The binder covers an exposed strand edge of a bacterial SprT-like domain-containing protein, together with the neighbouring loops and helices. All structures, and whether each change helps or hurts binding, are computed predictions that no experiment has checked.

Target sequence: MITDPIPRAVSSRRQYEASDARHTLELPPAEPLQQDAERLRAALEAGEAPGVRRAGQELLDHLAEFYGVPPPRLKVLGVRPHRVRDGHLESELHGDYTFATAALRVWMRTAILGKVTSYRGMLNTLLHEFAHHLDVKLFGWSETPHTRGFYWRVDALYHLALGTPADTRKPLVWIKTGTRWRIDWSRLR

Starting 65-residue minibinder: SEEEILRLIEEFLDLYDKVHTNPDPELIKRMEEVKARLAELGVTLLIYPQIGFGPGEAAAFEDYQ

Predicted structure:
């Protein structure tokens, strides 16, 4: 995961900088959120899209209620849209958020093998796309770029939902790539 | 109309998914035409994807702590 480029337009740049600087969120009660996340885990083990959609939508509805925002509409799809180049996976789409409709899409099966995605991967994708929804509906921004603050806010919700013990939680580590920042996954394993 | 806008958004998302798999110039051209039509109707289509790149990053993402 990498941050988006800093926009050139002044108003977009101001929103980008506000997002980048906002590393924290008010957090919901942990136990109810963890119960929702556990239902999602069980639904993924069952491996059926309708059950995953129901569990994921319930989690999003409870989060939306806590933040006082309208719930996004979840769609759970099958195999990730992906590109193969020279016999190797080049890229794959994990999820997306559509600003105009508040539609939230996730794919539950990996690109090459078509396996049901991991619980941690799905939880992260759901919360990533919900963070876009919060940027729009809670913070009132007209754009929701990937910033360091954006990824920190996702990380906060992710570890809360997962029930990560505080003494084992690893902070995000950033690698600068030109004017952008990339998460160093080797340090978060 | 609102119904026309919703149909165009759904068409764009279908093309968007196909272009992720196969960046066919004709699909890209149609996708940009649909986006332009939405802009004429006063809708700026913004989609925020989460994309994994290559097996190394995809595997790291699946192992996210």
């Amino acid at each position: 995961m990498i941050t988006d480029p800093i926009p050139r337009a002044v108003s977009s740049r101001r929103q980008y900088e506000a997002s980048d600087a906002r590393h924290t969120l008010e957090l919901p009660p942990a136990e109810p959120l963890q119960q929702d996340a556990e239902r999602l885990r069980a639904a993924l083990e069952a491996g059926e899209a309708p059950g995953v959609r129901r569990a994921g939508q319930e989690l999003l509805d409870h989060l939306a209620e806590f933040y006082g925002v309208p719930p996004p509409r979840l769609k759970v799809l099958g195999v990730r849209p992906h590109r193969v180049r020279d016999g190797h996976l080049e890229s794959e789409l994990h999820g997306d958020y559509t600003f105009a409709t508040a539609a939230l899409r996730v794919w539950m099966r990996t690109a090459i093998l078509g396996k049901v995605t991991s619980y941690r991967g799905m939880l992260n994708t759901l919360l990533h796309e919900f963070a876009h929804h919060l940027d729009v509906k809670l913070f009132g921004w007209s754009e929701t770029p990937h910033t360091r603050g954006f990824y920190w806010r996702v990380d906060a919700l992710y570890h809360l939902a997962l029930g990560t013990p505080a003494d084992t939680r690893k902070p995000l580590v950033w690698i600068k790539t030109g004017t952008r920042w990339r998460i160093d996954w080797s340090r978060l394993r | 109309s609102e119904e026309e806008i919703l149909r165009l958004i759904e068409e764009f998302l279908d093309l968007y998914d196909k272009v992720h798999t196969n960046p066919d110039p004709e699909l890209i051209k149609r996708m940009e035409e649909v986006k332009a039509r939405l802009a004429e109707l006063g809708v700026t289509l913004l989609i925020y994807p989460q994309i994994g790149f290559g097996p190394g990053e995809a595997a790291a993402f699946e192992d996210y702590q």

Binder residues 46 to 54 pair, backbone to backbone, with target residues 90 to 99, flanked by the binder's first helix and its short third helix and tail. Each variant is built on and compared with the baseline, the best design so far. Swapped residues are always the binder's, and the partners they contact are the target's.

His20Phe replaces a first-helix histidine that rests against target Pro81 and Leu93. The variant is far inferior by the score. No reliable complex is predicted, so contacts cannot explain the loss.

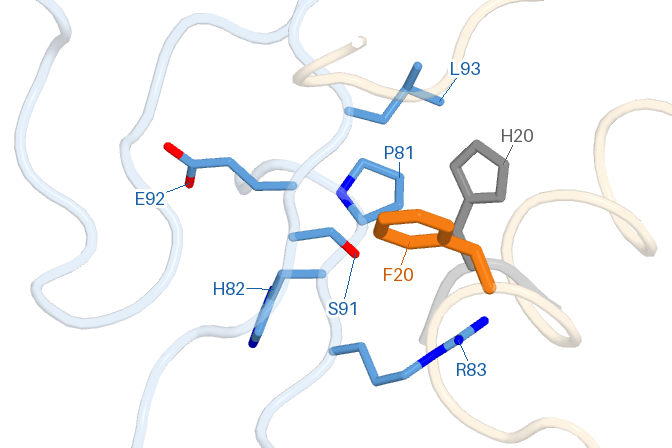
His20Phe overlaid on the baseline pose, with the old side chain gray, the new one orange, and target residues including Pro81 and Leu93 blue. Only one of the repeated predictions is pictured each time, with dashes for its possible hydrogen bonds; only those that persist from model to model count as bonds in the text.

Tyr16Phe alters a first-helix residue that grazes Leu93, Asp96 and Arg105, while Glu57Ile removes a third-helix hydrogen bond to the Met1 backbone. By the score, the pair is inferior. Its placement is uncertain, and either lost polar group could matter.

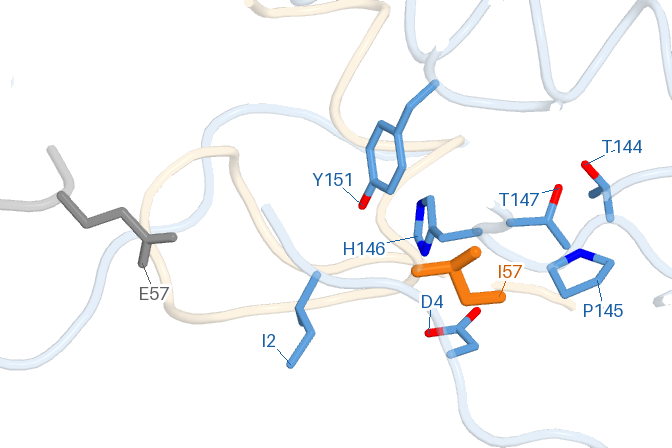
Glu57Ile overlaid near target Ile2, Asp4 and His146.

Pro55Arg, Glu57Lys and Ala58Ser change the third helix, where proline meets Leu89, glutamate bonds to Met1, and alanine skims Leu89 and Glu92. The result is far inferior, with no dependable binding mode. The shift toward positive charge is one possible cause.

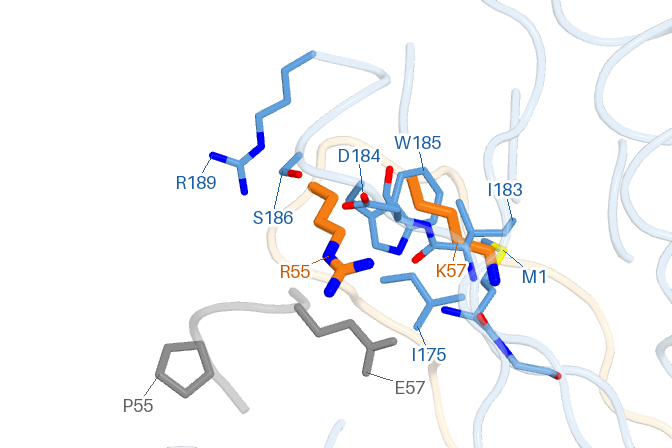
Glu57Lys and Pro55Arg overlaid near target Met1, Trp185 and Arg189.

Ile47His and Pro55Phe replace a strand residue lying against Asp96 and the proline beside Leu89. This variant scores as markedly inferior and cannot be placed confidently. Either ring may fit poorly, but their effects are not separated.

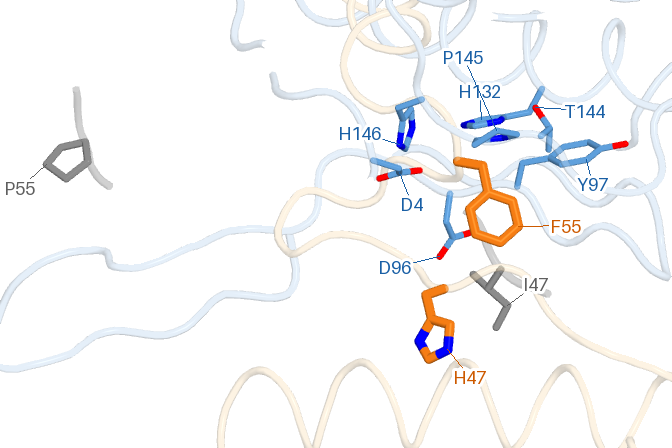
Pro55Phe and Ile47His overlaid near target Asp96, Tyr97 and His146.

In the third helix, Gly56Pro replaces a residue with no steady partner, and Phe61Ala removes a ring touching Met1, His94, Asn124 and Trp185. The combination is far inferior. The pose is unresolved, though lost aromatic packing or a constrained backbone could be responsible.

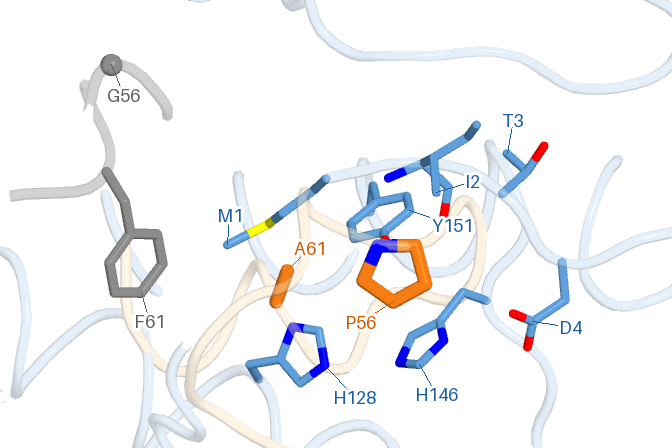
Phe61Ala and Gly56Pro overlaid near target Met1, His128 and His146.

His20Glu, beside Pro81 and Leu93, accompanies two strand swaps, Gln50Leu and Gly52Lys. Gln50 pairs with His94 and Gly95 and hydrogen-bonds to Thr125 and His128; Gly52 pairs with Glu92. The variant is inferior by the score and lacks a trustworthy pose. Leucine cannot make glutamine's side-chain hydrogen bonds, which may contribute.

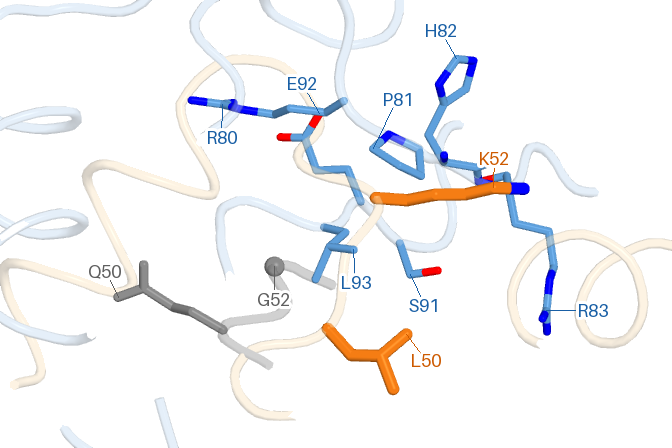
Gln50Leu and Gly52Lys overlaid near target Ser91, Glu92 and Leu93.

Asp17Thr and Gly52Phe replace a first-helix aspartate and the glycine paired with Glu92. The aspartate touches Pro81 and forms a salt bridge with Arg105, close to negatively charged Asp96. Far superior by the score, this variant becomes the baseline. Thr17 keeps the Pro81 contact and hydrogen-bonds to Arg105, while Phe52 retains the backbone pairing and lies against His94. Relief of charge repulsion and added packing are both plausible, and neither is isolated.

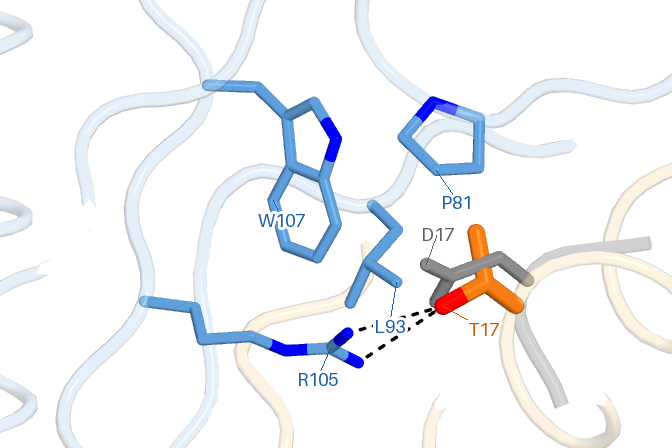
Asp17Thr with target Pro81, Leu93, Arg105 and Trp107.

Leu45Asn, Tyr48Gln and Glu62Asp come together. Loop residue Leu45 brushes Thr98; strand residue Tyr48 pairs with Tyr97 and contacts Phe99, His132 and Thr144; tail residue Glu62 engages Arg80 and Ser118. The variant is superior, and all three swaps are kept. Asn45 meets Phe99, Gln48 preserves tyrosine's contacts and adds a hydrogen bond to the Glu143 backbone, and Asp62 forms a salt bridge with Arg120 instead. Better-matched polar contacts may underlie the shared gain.

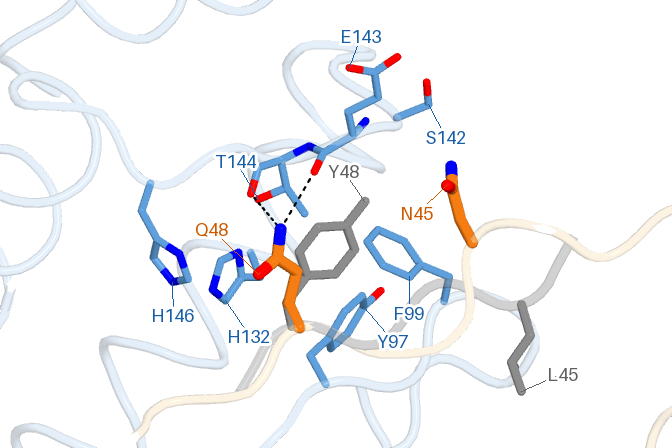
Tyr48Gln and Leu45Asn with target Phe99, His132, Glu143 and Thr144.

His20Phe recurs on this baseline, where histidine touches Pro81, His82 and Leu93 and hydrogen-bonds to Ser91 and, through its backbone, Arg83. The swap proves superior and is carried forward. Phenylalanine gives up the Ser91 hydrogen bond but nestles among Pro81, His82, Ser91, Glu92 and Leu93. Since the same swap was harmful earlier, the intervening changes probably seat the binder so that this pocket can accept a nonpolar ring.

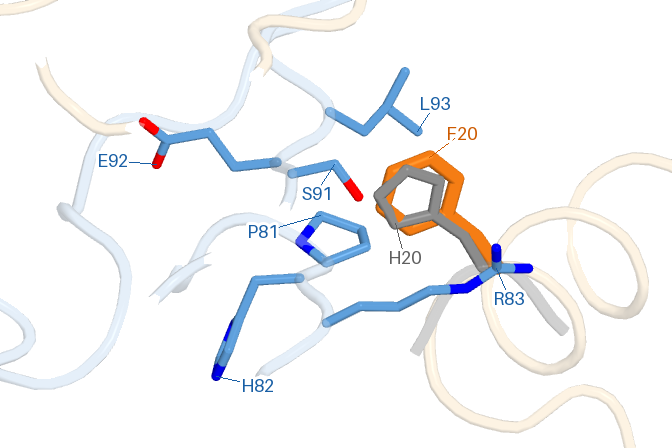
His20Phe with target Pro81, His82, Ser91 and Leu93.

Thr21Asn changes a first-helix residue loosely adjoining target residues 81 to 83, and Ala60Gln a third-helix residue resting on Trp185. By the score the pair is superior, and both enter the baseline. Asn21 contacts Pro81 and hydrogen-bonds to the His82 backbone. Gln60 stays on Trp185, bonds to Arg189, and reaches Arg120 through its backbone. Either amide may help by reaching a partner the shorter residue misses.

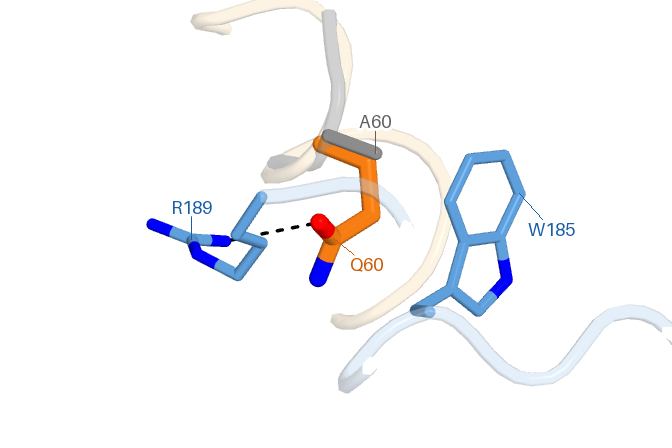
Ala60Gln with target Trp185 and Arg189.

Leu13Ile, Phe20Tyr and Leu46Met alter, respectively, a first-helix contact with Arg105, the ring between Pro81 and Leu93, and a loop residue paired with Phe99. The outcome is far inferior, and no convincing complex emerges. A hydroxyl crowding the pocket, or a beta-branched residue straining the helix, might be the cause.

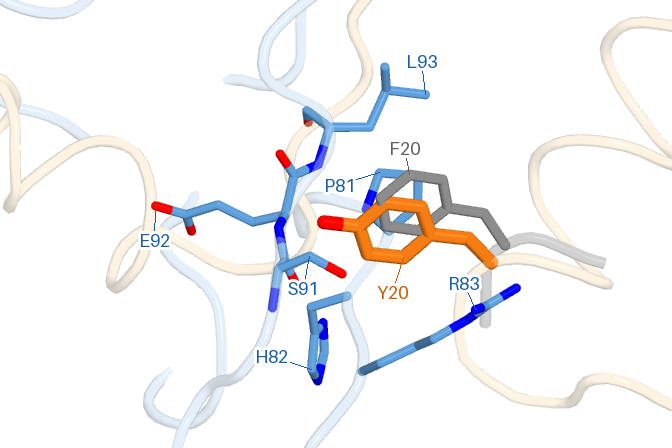
Phe20Tyr overlaid near target Pro81, Ser91 and Leu93.

On the strand, Ile51Tyr replaces a residue in light contact with target residues 91 to 93, and Phe53Leu a ring lying on Ser91. This pair is inferior by the score. Tyr51 settles against Leu93, but Leu53 only skims Glu90 and Ser91, suggesting that the lost packing outweighs the new.

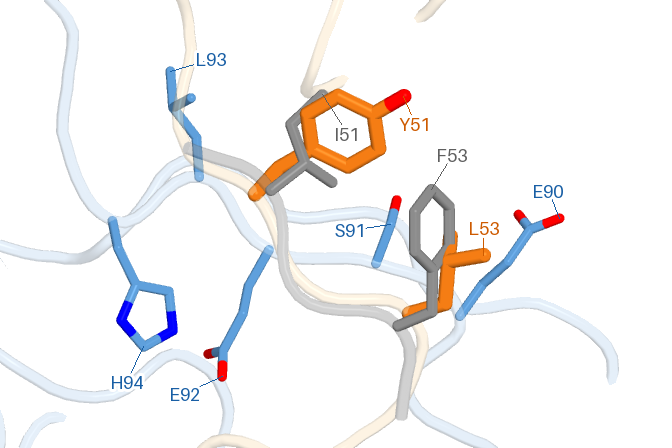
Ile51Tyr and Phe53Leu with target Glu90, Ser91 and Leu93.

Gln48Tyr, Pro49Ile and Gly54Arg span the pairing segment. Gln48 engages Tyr97, Phe99, His132 and Thr144, Pro49 sits loosely near Gly95 and Asp96, and Gly54 pairs with Glu90. The variant is far inferior. Tyr48 scarcely reaches Tyr97, Ile49 makes only glancing contacts, and Arg54 loses the pairing and approaches positively charged Arg182. Because tyrosine fits position 48 in the starting design, the other swaps may be what disturbs the strand.

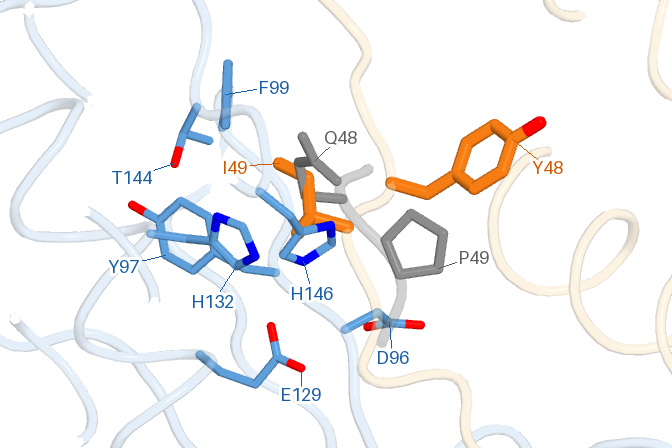
Gln48Tyr and Pro49Ile with target Asp96, Tyr97 and His146.

Phe52Leu exchanges the strand residue that pairs with Glu92 and leans on His94. The score is essentially unchanged, and the baseline keeps phenylalanine. Leucine maintains both contacts, so nonpolar bulk appears sufficient without an aromatic ring.

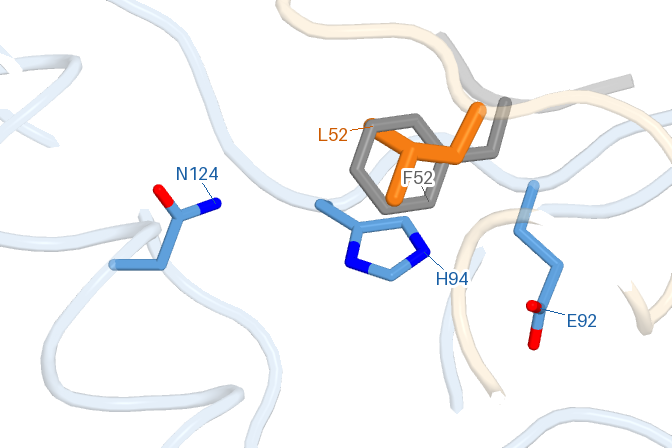
Phe52Leu with target Glu92, His94 and Asn124.

Leu46Phe, Gln60Met and Asp62Lys replace the leucine paired with Phe99, the glutamine engaging Arg120, Trp185 and Arg189, and the aspartate bridging to Arg120. By the score, the set is far inferior. Phe46 keeps its pairing, but Met60 retains only Trp185, and Lys62 has no stable partner. Losing the polar links to the arginines, and placing a positive charge nearby, probably accounts for much of the decline.

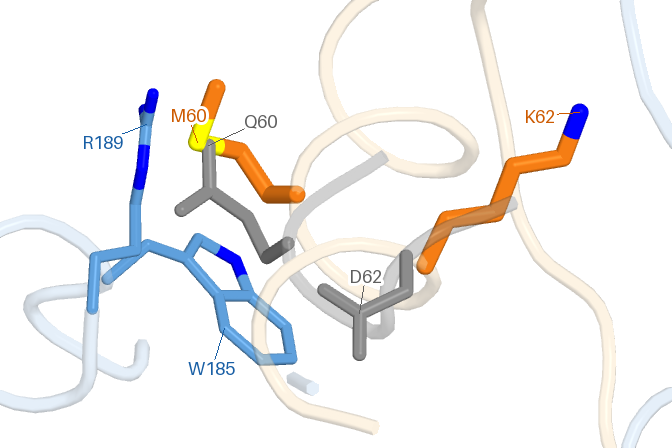
Gln60Met and Asp62Lys with target Trp185 and Arg189, the baseline overlaid on the variant's pose.

The best design carries Asp17Thr, His20Phe, Thr21Asn, Leu45Asn, Tyr48Gln, Gly52Phe, Ala60Gln and Glu62Asp. It is far superior to the start by the score, and its interface is confidently predicted.

Final sequence: SEEEILRLIEEFLDLYTKVFNNPDPELIKRMEEVKARLAELGVTNLIQPQIFFGPGEAAQFDDYQ

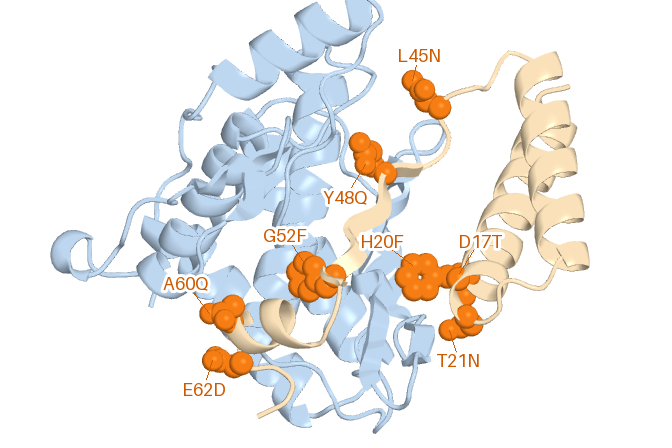
The final complex, with the target pale blue, the binder pale orange, and side chains that differ from the start as orange spheres.

The predictions favor a binder that extends the target's sheet through backbone bonds at binder positions 46, 48, 50, 52 and 54. Along this segment they favor glutamines at 48 and 50 for hydrogen bonding, phenylalanine or leucine at 52 against target His94, and retention of Pro49, Phe53 and Gly54. In the binder's first helix, neutral polar residues suit 17 and 21, and phenylalanine suits 20, though only once the earlier swaps are present. Facing target Arg120, Trp185 and Arg189, the preferred arrangement is an amide at 60, an aromatic ring at 61 and an acid at 62. Variants with positive charge at binder positions 52, 54, 55, 57 or 62, tyrosine at 20, or alanine at 61 are disfavored, although each of these swaps is seen only alongside others.